The target is a bacterial protein annotated as glutathione S-transferase-like. Its site combines helical surface with neighbouring strands and loops, and the binder is an antibody Fv, numbered sequentially along each chain.

Target sequence: MSKQRLYHLCARDAWRAAASQGRYEGSALDRSDGFIHCSTLEQVEATANRFFAGRTDLVLLTINPARIDGDLRWEAAASRDGELFPHVYGVLPLEAVLSAETWQPDRDGLFRLSVTDDTPL

Starting design: VH: EVKLEESGGGLVQPGGSMKLSCVASGFTSNDYLINWVRQSPEKGLEWVAEIVITLFSLVTYYAESVKGRFTISSDKSKRSVYLQMNNLRAEDTGIYFCSLYVNNYVYWGQGTLVTVSS VL: QAVVTQESALTTSPGETVTLTCRSSTGAVTDDNYPNWVQEKPDHLFTGLIGGTDKRNPGVPARFSGSLIGDKAALTITGAQTDDEAIYFCALWYGDGLVFGGGTKLTVL

Predicted structure:
Amino acid sequence: MSKQRLYHLCARDAWRAAASQGRYEGSALDRSDGFIHCSTLEQVEATANRFFAGRTDLVLLTINPARIDGDLRWEAAASRDGELFPHVYGVLPLEAVLSAETWQPDRDGLFRLSVTDDTPL
Amino acid sequence: EVKLEESGGGLVQPGGSMKLSCVASGFTSNDYLINWVRQSPEKGLEWVAEIVITLFSLVTYYAESVKGRFTISSDKSKRSVYLQMNNLRAEDTGIYFCSLYVNNYVYWGQGTLVTVSS
Amino acid sequence: QAVVTQESALTTSPGETVTLTCRSSTGAVTDDNYPNWVQEKPDHLFTGLIGGTDKRNPGVPARFSGSLIGDKAALTITGAQTDDEAIYFCALWYGDGLVFGGGTKLTVL
């Protein structure tokens, strides 16, 4: 049970650009903040619904934390009541990305996870 | 040295089907993307579909005008990308190109003509 | 749906510098639109010139350069040559697809 998968939400055009470059440098927000915003499985659905509501261009990245080149830190977000979130400082190598899947909201406009993704790495 | 070659075009009746192929060579990256783009006198260059290929993932995207009718797929071992076109319409007529984006460079093939006519 | 706008035609002379522009209907063009440029010569011969704003393809002459100027992407030909006479397309990436401009017919007299 050593490692938990991490998740990242990006725009379709950001993932497209990453594939063209061979590396993922983060969204414009990530680059401005200085780190790539990630989530645990337990956090990602709430993040999608809170910050990405109504988006039809999302790609959900599943990340192997053992393959992150940069520094992984668990840091509090003031807007999230001090909850700790995984932040990746540096570039995300594409071999760390275990899957990339388009993620559409349901009929109610809500993002919901498949229940099959909670298996440990 | 990067080379793209499209094939599979021809004449087809409305409502028919056709499969296009794009073979890409001359590069070594595991991460790249292929677009299908069509050219017609009426619309100029029009993006049709995209497949984003990475070591562990394939992600596909479609223009609204072709959703539900066209399917893009790949065979990574052959460096090949396919466009399955179903329920073809006269407005699908054009020269179909694949374009490759890799290492921030952009490459185009020679095109294959698709004519949808009764 | 976004519209990408280019000059329909430009005329230049050999040795002159000419700049082609690419404008987005949604606002300023940025690197996140990944502006790229392709040249079309007769019989539908397309050659990629510039990827990702300013990344010149291998083998493309140094007289071709890409940039962002104001709110637009730009392709600059420094010292135009007669064989640069062609149609030049830009394309911008958006969340809902790749959008091409109408192309600029460059005449070199």

At the outset, both antibody chains meet the target helix carrying R12, W15, R16, A19 and S20, while heavy-chain CDR-H2 also reaches target E95 to A100. Every structure and binding effect here is computed, and none is measured.

The first variant, light-chain G97D, is predicted to be very harmful to binding. The CDR-L3 glycine only grazes target R12, and with aspartate the model finds no reliable pose. A nearby arginine might seem to invite an acid, but the loop may need glycine's small size or backbone freedom.

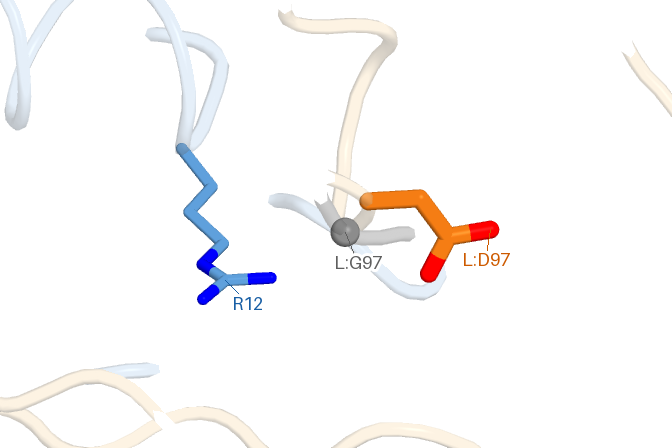
Light-chain G97D beside target R12, with the old side chain gray, the new one orange and target residues blue. Dashes in these pictures mark polar contacts in a single prediction; a bond that most other predictions lack is treated as absent in the text.

According to the structural model, light-chain G95R leaves binding essentially unaffected. This CDR-L3 position keeps its backbone hydrogen bond to target R12, and the arginine adds packing against target D57 for no clear benefit. The starting design remains the running best.

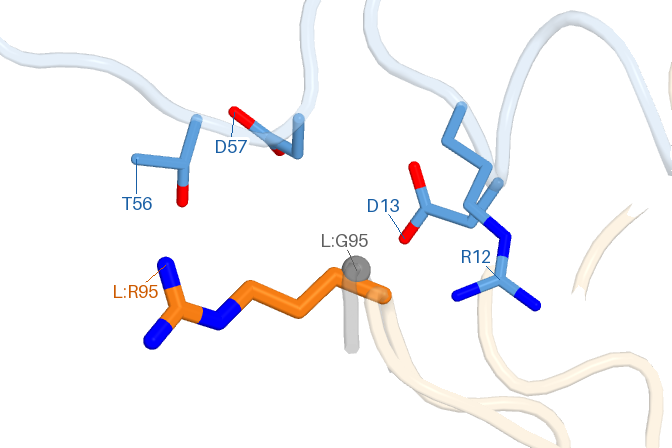
Light-chain G95R with target R12, D13, T56 and D57.

In silico, light-chain Y94I should lower affinity sharply. The tyrosine hydrogen-bonds to target R16 through its backbone, whereas the isoleucine variant cannot be placed with confidence. Isoleucine branches close to the main chain and may disturb the shape of CDR-L3.

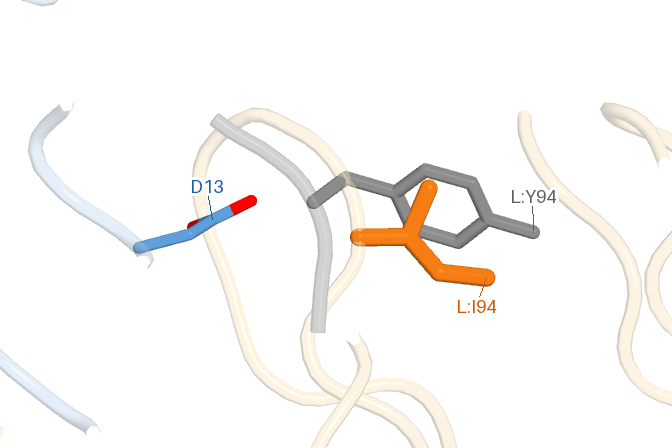
Light-chain Y94I near target D13.

Heavy-chain L33Y is expected to do serious harm to binding. The CDR-H1 leucine rests against target R16, and no convincing complex emerges with tyrosine. The larger, rigid ring probably lacks room against the helix.

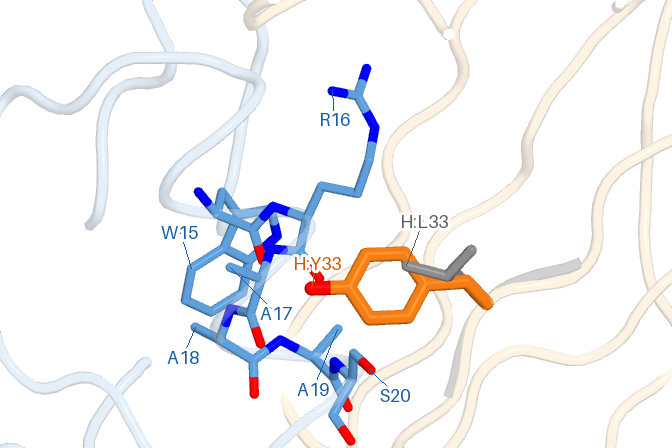
Heavy-chain L33Y, laid onto the earlier design's pose, with target W15 through S20.

The model has light-chain Y34F and G95S together increasing binding. In CDR-L1, Y34 lies against target A17, while F34, lacking the hydroxyl, just brushes target S20. S95 keeps the backbone bond to target R12 and adds contact with target D57. Target S20 also gains packing from heavy-chain L33 and a further hydrogen bond from heavy-chain N104, suggesting a closer fit to the helix. This variant cannot separate the mutations' effects, and both enter the running best.

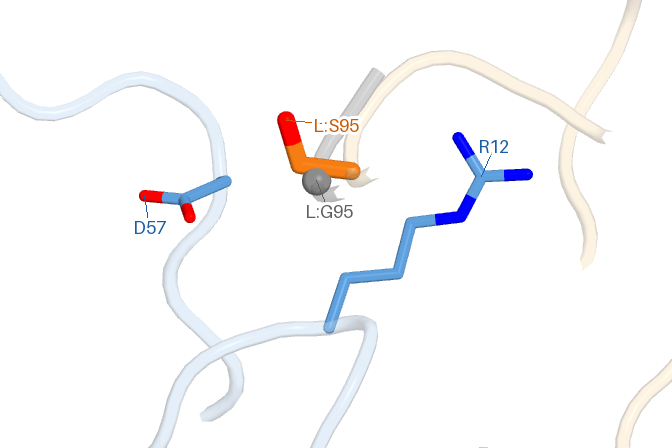
Light-chain G95S with target R12 and D57.

In silico, heavy-chain T54W with light-chain Y94Q should weaken affinity greatly. In CDR-H2, T54 sits against target W15 and A19. Tryptophan keeps W15 but leaves A19 for L94, V97, S99 and A100, hydrogen-bonding to the V97 backbone. Light-chain Q94 retains the backbone bond to target R16. Despite gains elsewhere, heavy-chain D31, F56 and V59 lose packing. The bulky ring may displace its neighbours, though either mutation could be responsible.

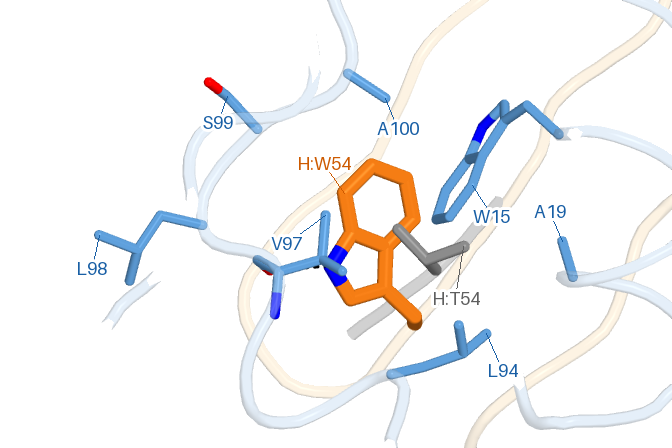
Heavy-chain T54W with target W15, A19, L94 and V97 through A100.

For predicted binding, the heavy-chain pair D31L and N104H is very damaging. D31 in CDR-H1 lies against target A19, G22 and L94, while N104 in CDR-H3 hydrogen-bonds to target S20 and touches Q21. The variant has no dependable pose. Histidine may fit that polar arrangement poorly, but the leucine could equally be at fault.

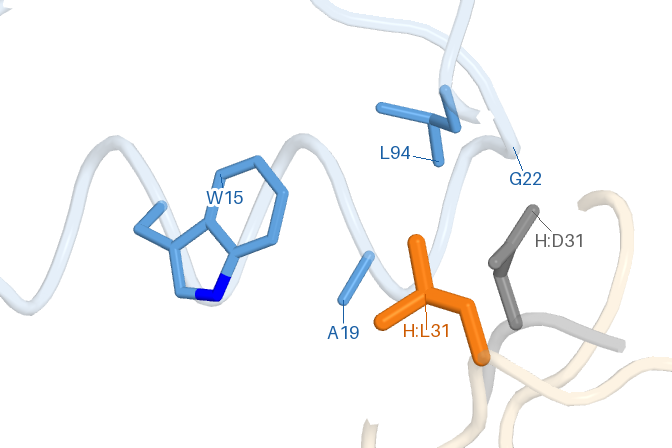
Heavy-chain D31L with target W15, A19, G22 and L94.

According to the model, heavy-chain L58Y with V59E decreases binding steeply. In CDR-H2, L58 hardly reaches target A100 and V59 packs against it; after mutation, the pose is uncertain. Putting a charge against alanine's methyl group is a plausible cost, although the tyrosine is not tested alone.

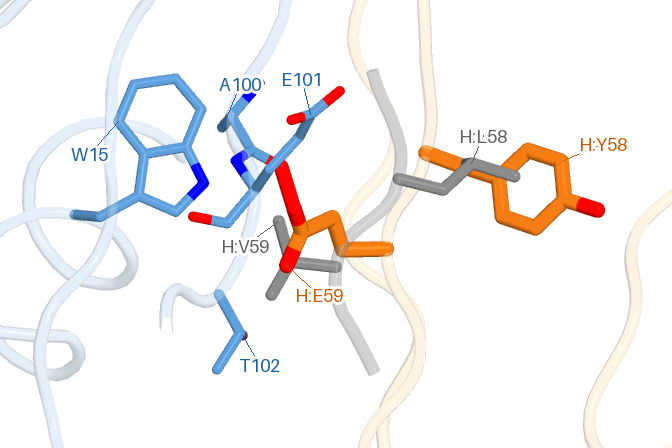
Heavy-chain V59E and L58Y with target W15, A100, E101 and T102.

In silico, heavy-chain E50D with V52Y should cost a great deal of affinity. E50 forms salt bridges with target R12 and R16, and V52 lightly touches target W15, R16 and A19. The variant yields no trustworthy complex. The shorter aspartate may fall short of the arginines, the tyrosine may crowd the helix, or both.

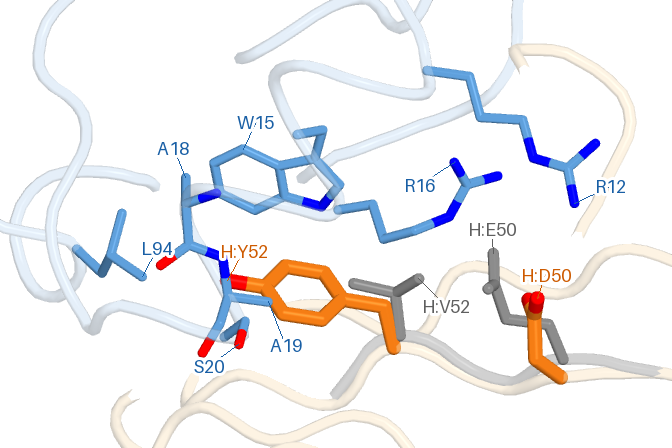
Heavy-chain V52Y and E50D, laid onto the earlier design's pose, with target R12, W15, R16, A18, A19, S20 and L94.

Heavy-chain T54I is predicted to be harmful to binding. Isoleucine keeps threonine's contacts with target W15 and A19 and adds A18 and L94. However, heavy-chain L33 loses target S20, and heavy-chain F56 loses target R67 and E95. A nonpolar group suits this patch chemically, so the extra length may be what unsettles the surrounding fit.

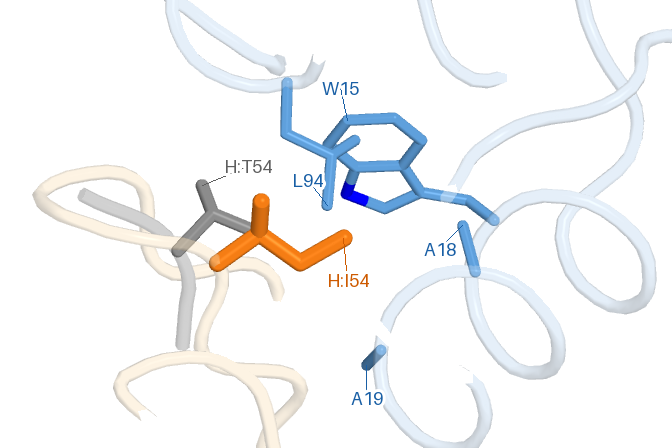
Heavy-chain T54I with target W15, A18, A19 and L94.

In the structural model, heavy-chain T54V increases binding. Valine swaps threonine's hydroxyl for a methyl, keeping target W15 and A19 and adding L94. Heavy-chain Y32 gains a backbone hydrogen bond with target A19, and heavy-chain V52 settles against target R16, though heavy-chain F56 loses some packing. The patch seems to favor a nonpolar residue of threonine's size. V54 joins the running best.

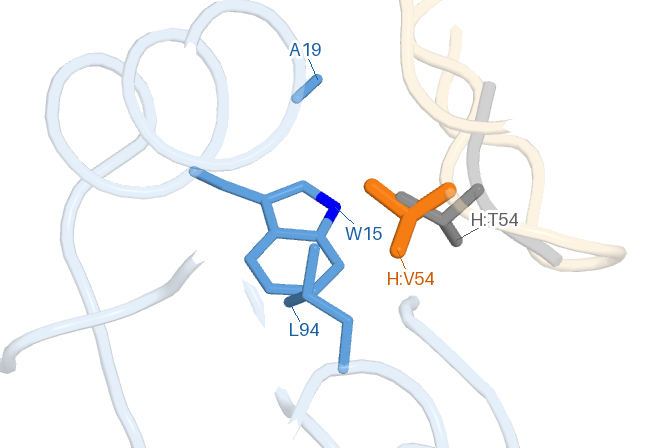
Heavy-chain T54V with target W15, A19 and L94.

In silico, light-chain W93F should reduce affinity severely. The CDR-L3 tryptophan lies against target R16 and A17, and phenylalanine gives no confident placement. The smaller ring probably cannot replace the broad surface that tryptophan offers the arginine.

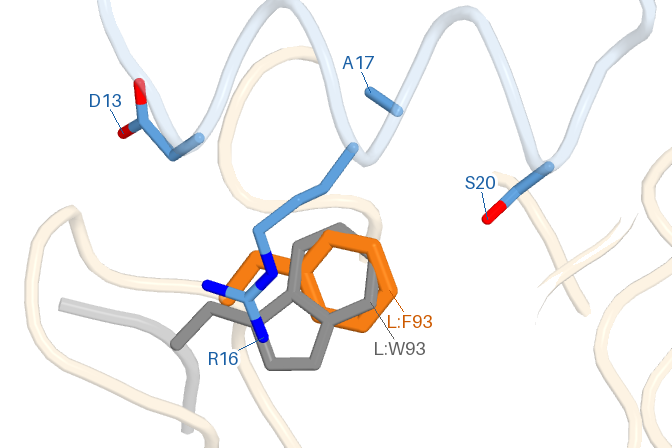
Light-chain W93F with target D13, R16, A17 and S20.

For binding, light-chain Y94H is computed to be beneficial. Histidine preserves the backbone bond to target R16, and light-chain G97 now makes one too, while heavy-chain D31 loses target L94. Position 94 shows no new contact of its own, so the gain may come indirectly through the shape of CDR-L3. H94 is carried into the running best.

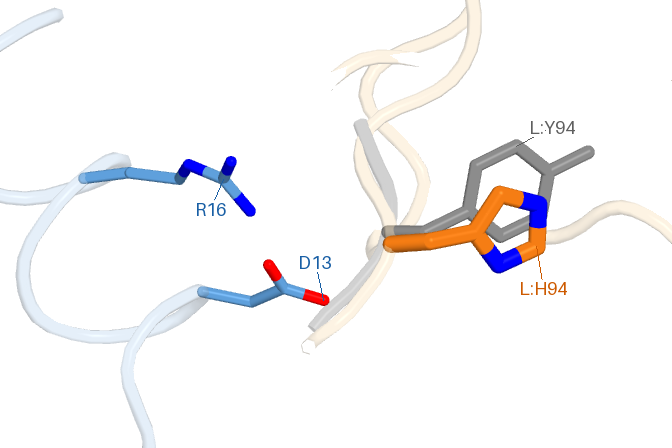
Light-chain Y94H with target D13 and R16.

According to the model, light-chain F34Y decreases binding greatly. Where phenylalanine only skims target S20, the restored tyrosine contacts target A17 and hydrogen-bonds to Q21. Yet heavy-chain N104 loses a hydrogen bond to target S20, light-chain S95 loses target D57, and light-chain G97 loses its bond to target R16. The hydroxyl apparently gains its partner by shifting the wider interface. This reversal isolates position 34 and supports phenylalanine in this background.

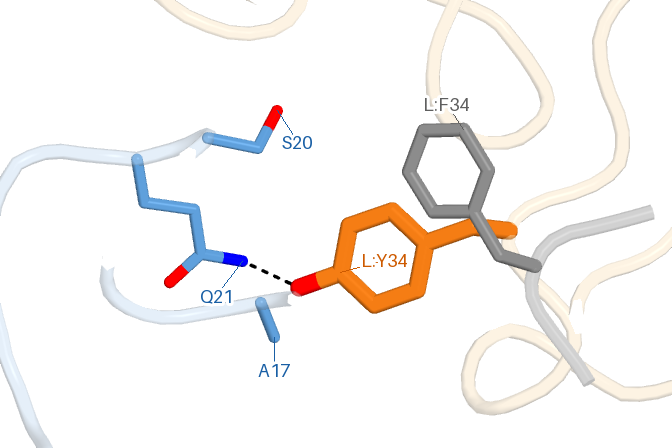
Light-chain F34Y with target A17, S20 and Q21.

The best design overall carries heavy-chain T54V and light-chain Y34F, Y94H and G95S. It has a confidently modelled interface and is predicted to bind far better than the start.

Final design: VH: EVKLEESGGGLVQPGGSMKLSCVASGFTSNDYLINWVRQSPEKGLEWVAEIVIVLFSLVTYYAESVKGRFTISSDKSKRSVYLQMNNLRAEDTGIYFCSLYVNNYVYWGQGTLVTVSS VL: QAVVTQESALTTSPGETVTLTCRSSTGAVTDDNFPNWVQEKPDHLFTGLIGGTDKRNPGVPARFSGSLIGDKAALTITGAQTDDEAIYFCALWHSDGLVFGGGTKLTVL

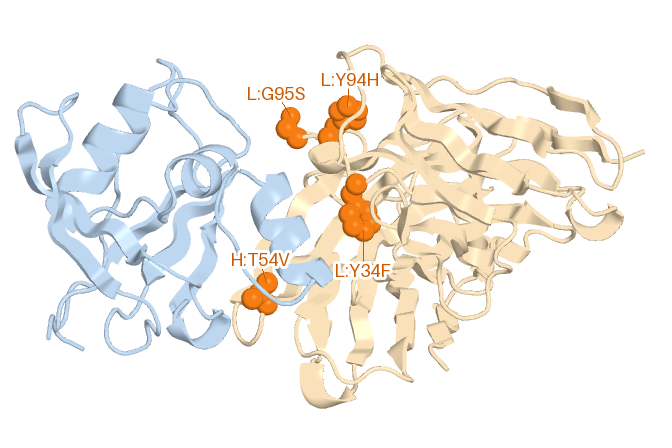
The whole final complex, with the target pale blue, the binder pale orange and side chains that differ from the start as orange spheres.

The predictions favor a binder fitted closely to the target helix from R12 to S20. Around target R12 and R16, they favor glutamate at heavy-chain 50 for salt bridges, leucine at heavy-chain 33 and tryptophan at light-chain 93 for packing, and a CDR-L3 backbone presented by light-chain H94, S95 and G97. The nonpolar patch of target W15, A19 and L94 prefers compact valine at heavy-chain 54. Target S20 takes hydrogen bonds from heavy-chain N103 and N104, and target A100 meets heavy-chain V59, although the support for keeping E50, N104 and V59 comes only from paired mutations.

The predictions argue against extra bulk at heavy-chain 33 or 54, a smaller ring at light-chain 93, isoleucine at light-chain 94, aspartate at light-chain 97 and tyrosine's hydroxyl at light-chain 34. On this target, a new local contact seems worthwhile only when the surrounding fit to the helix survives.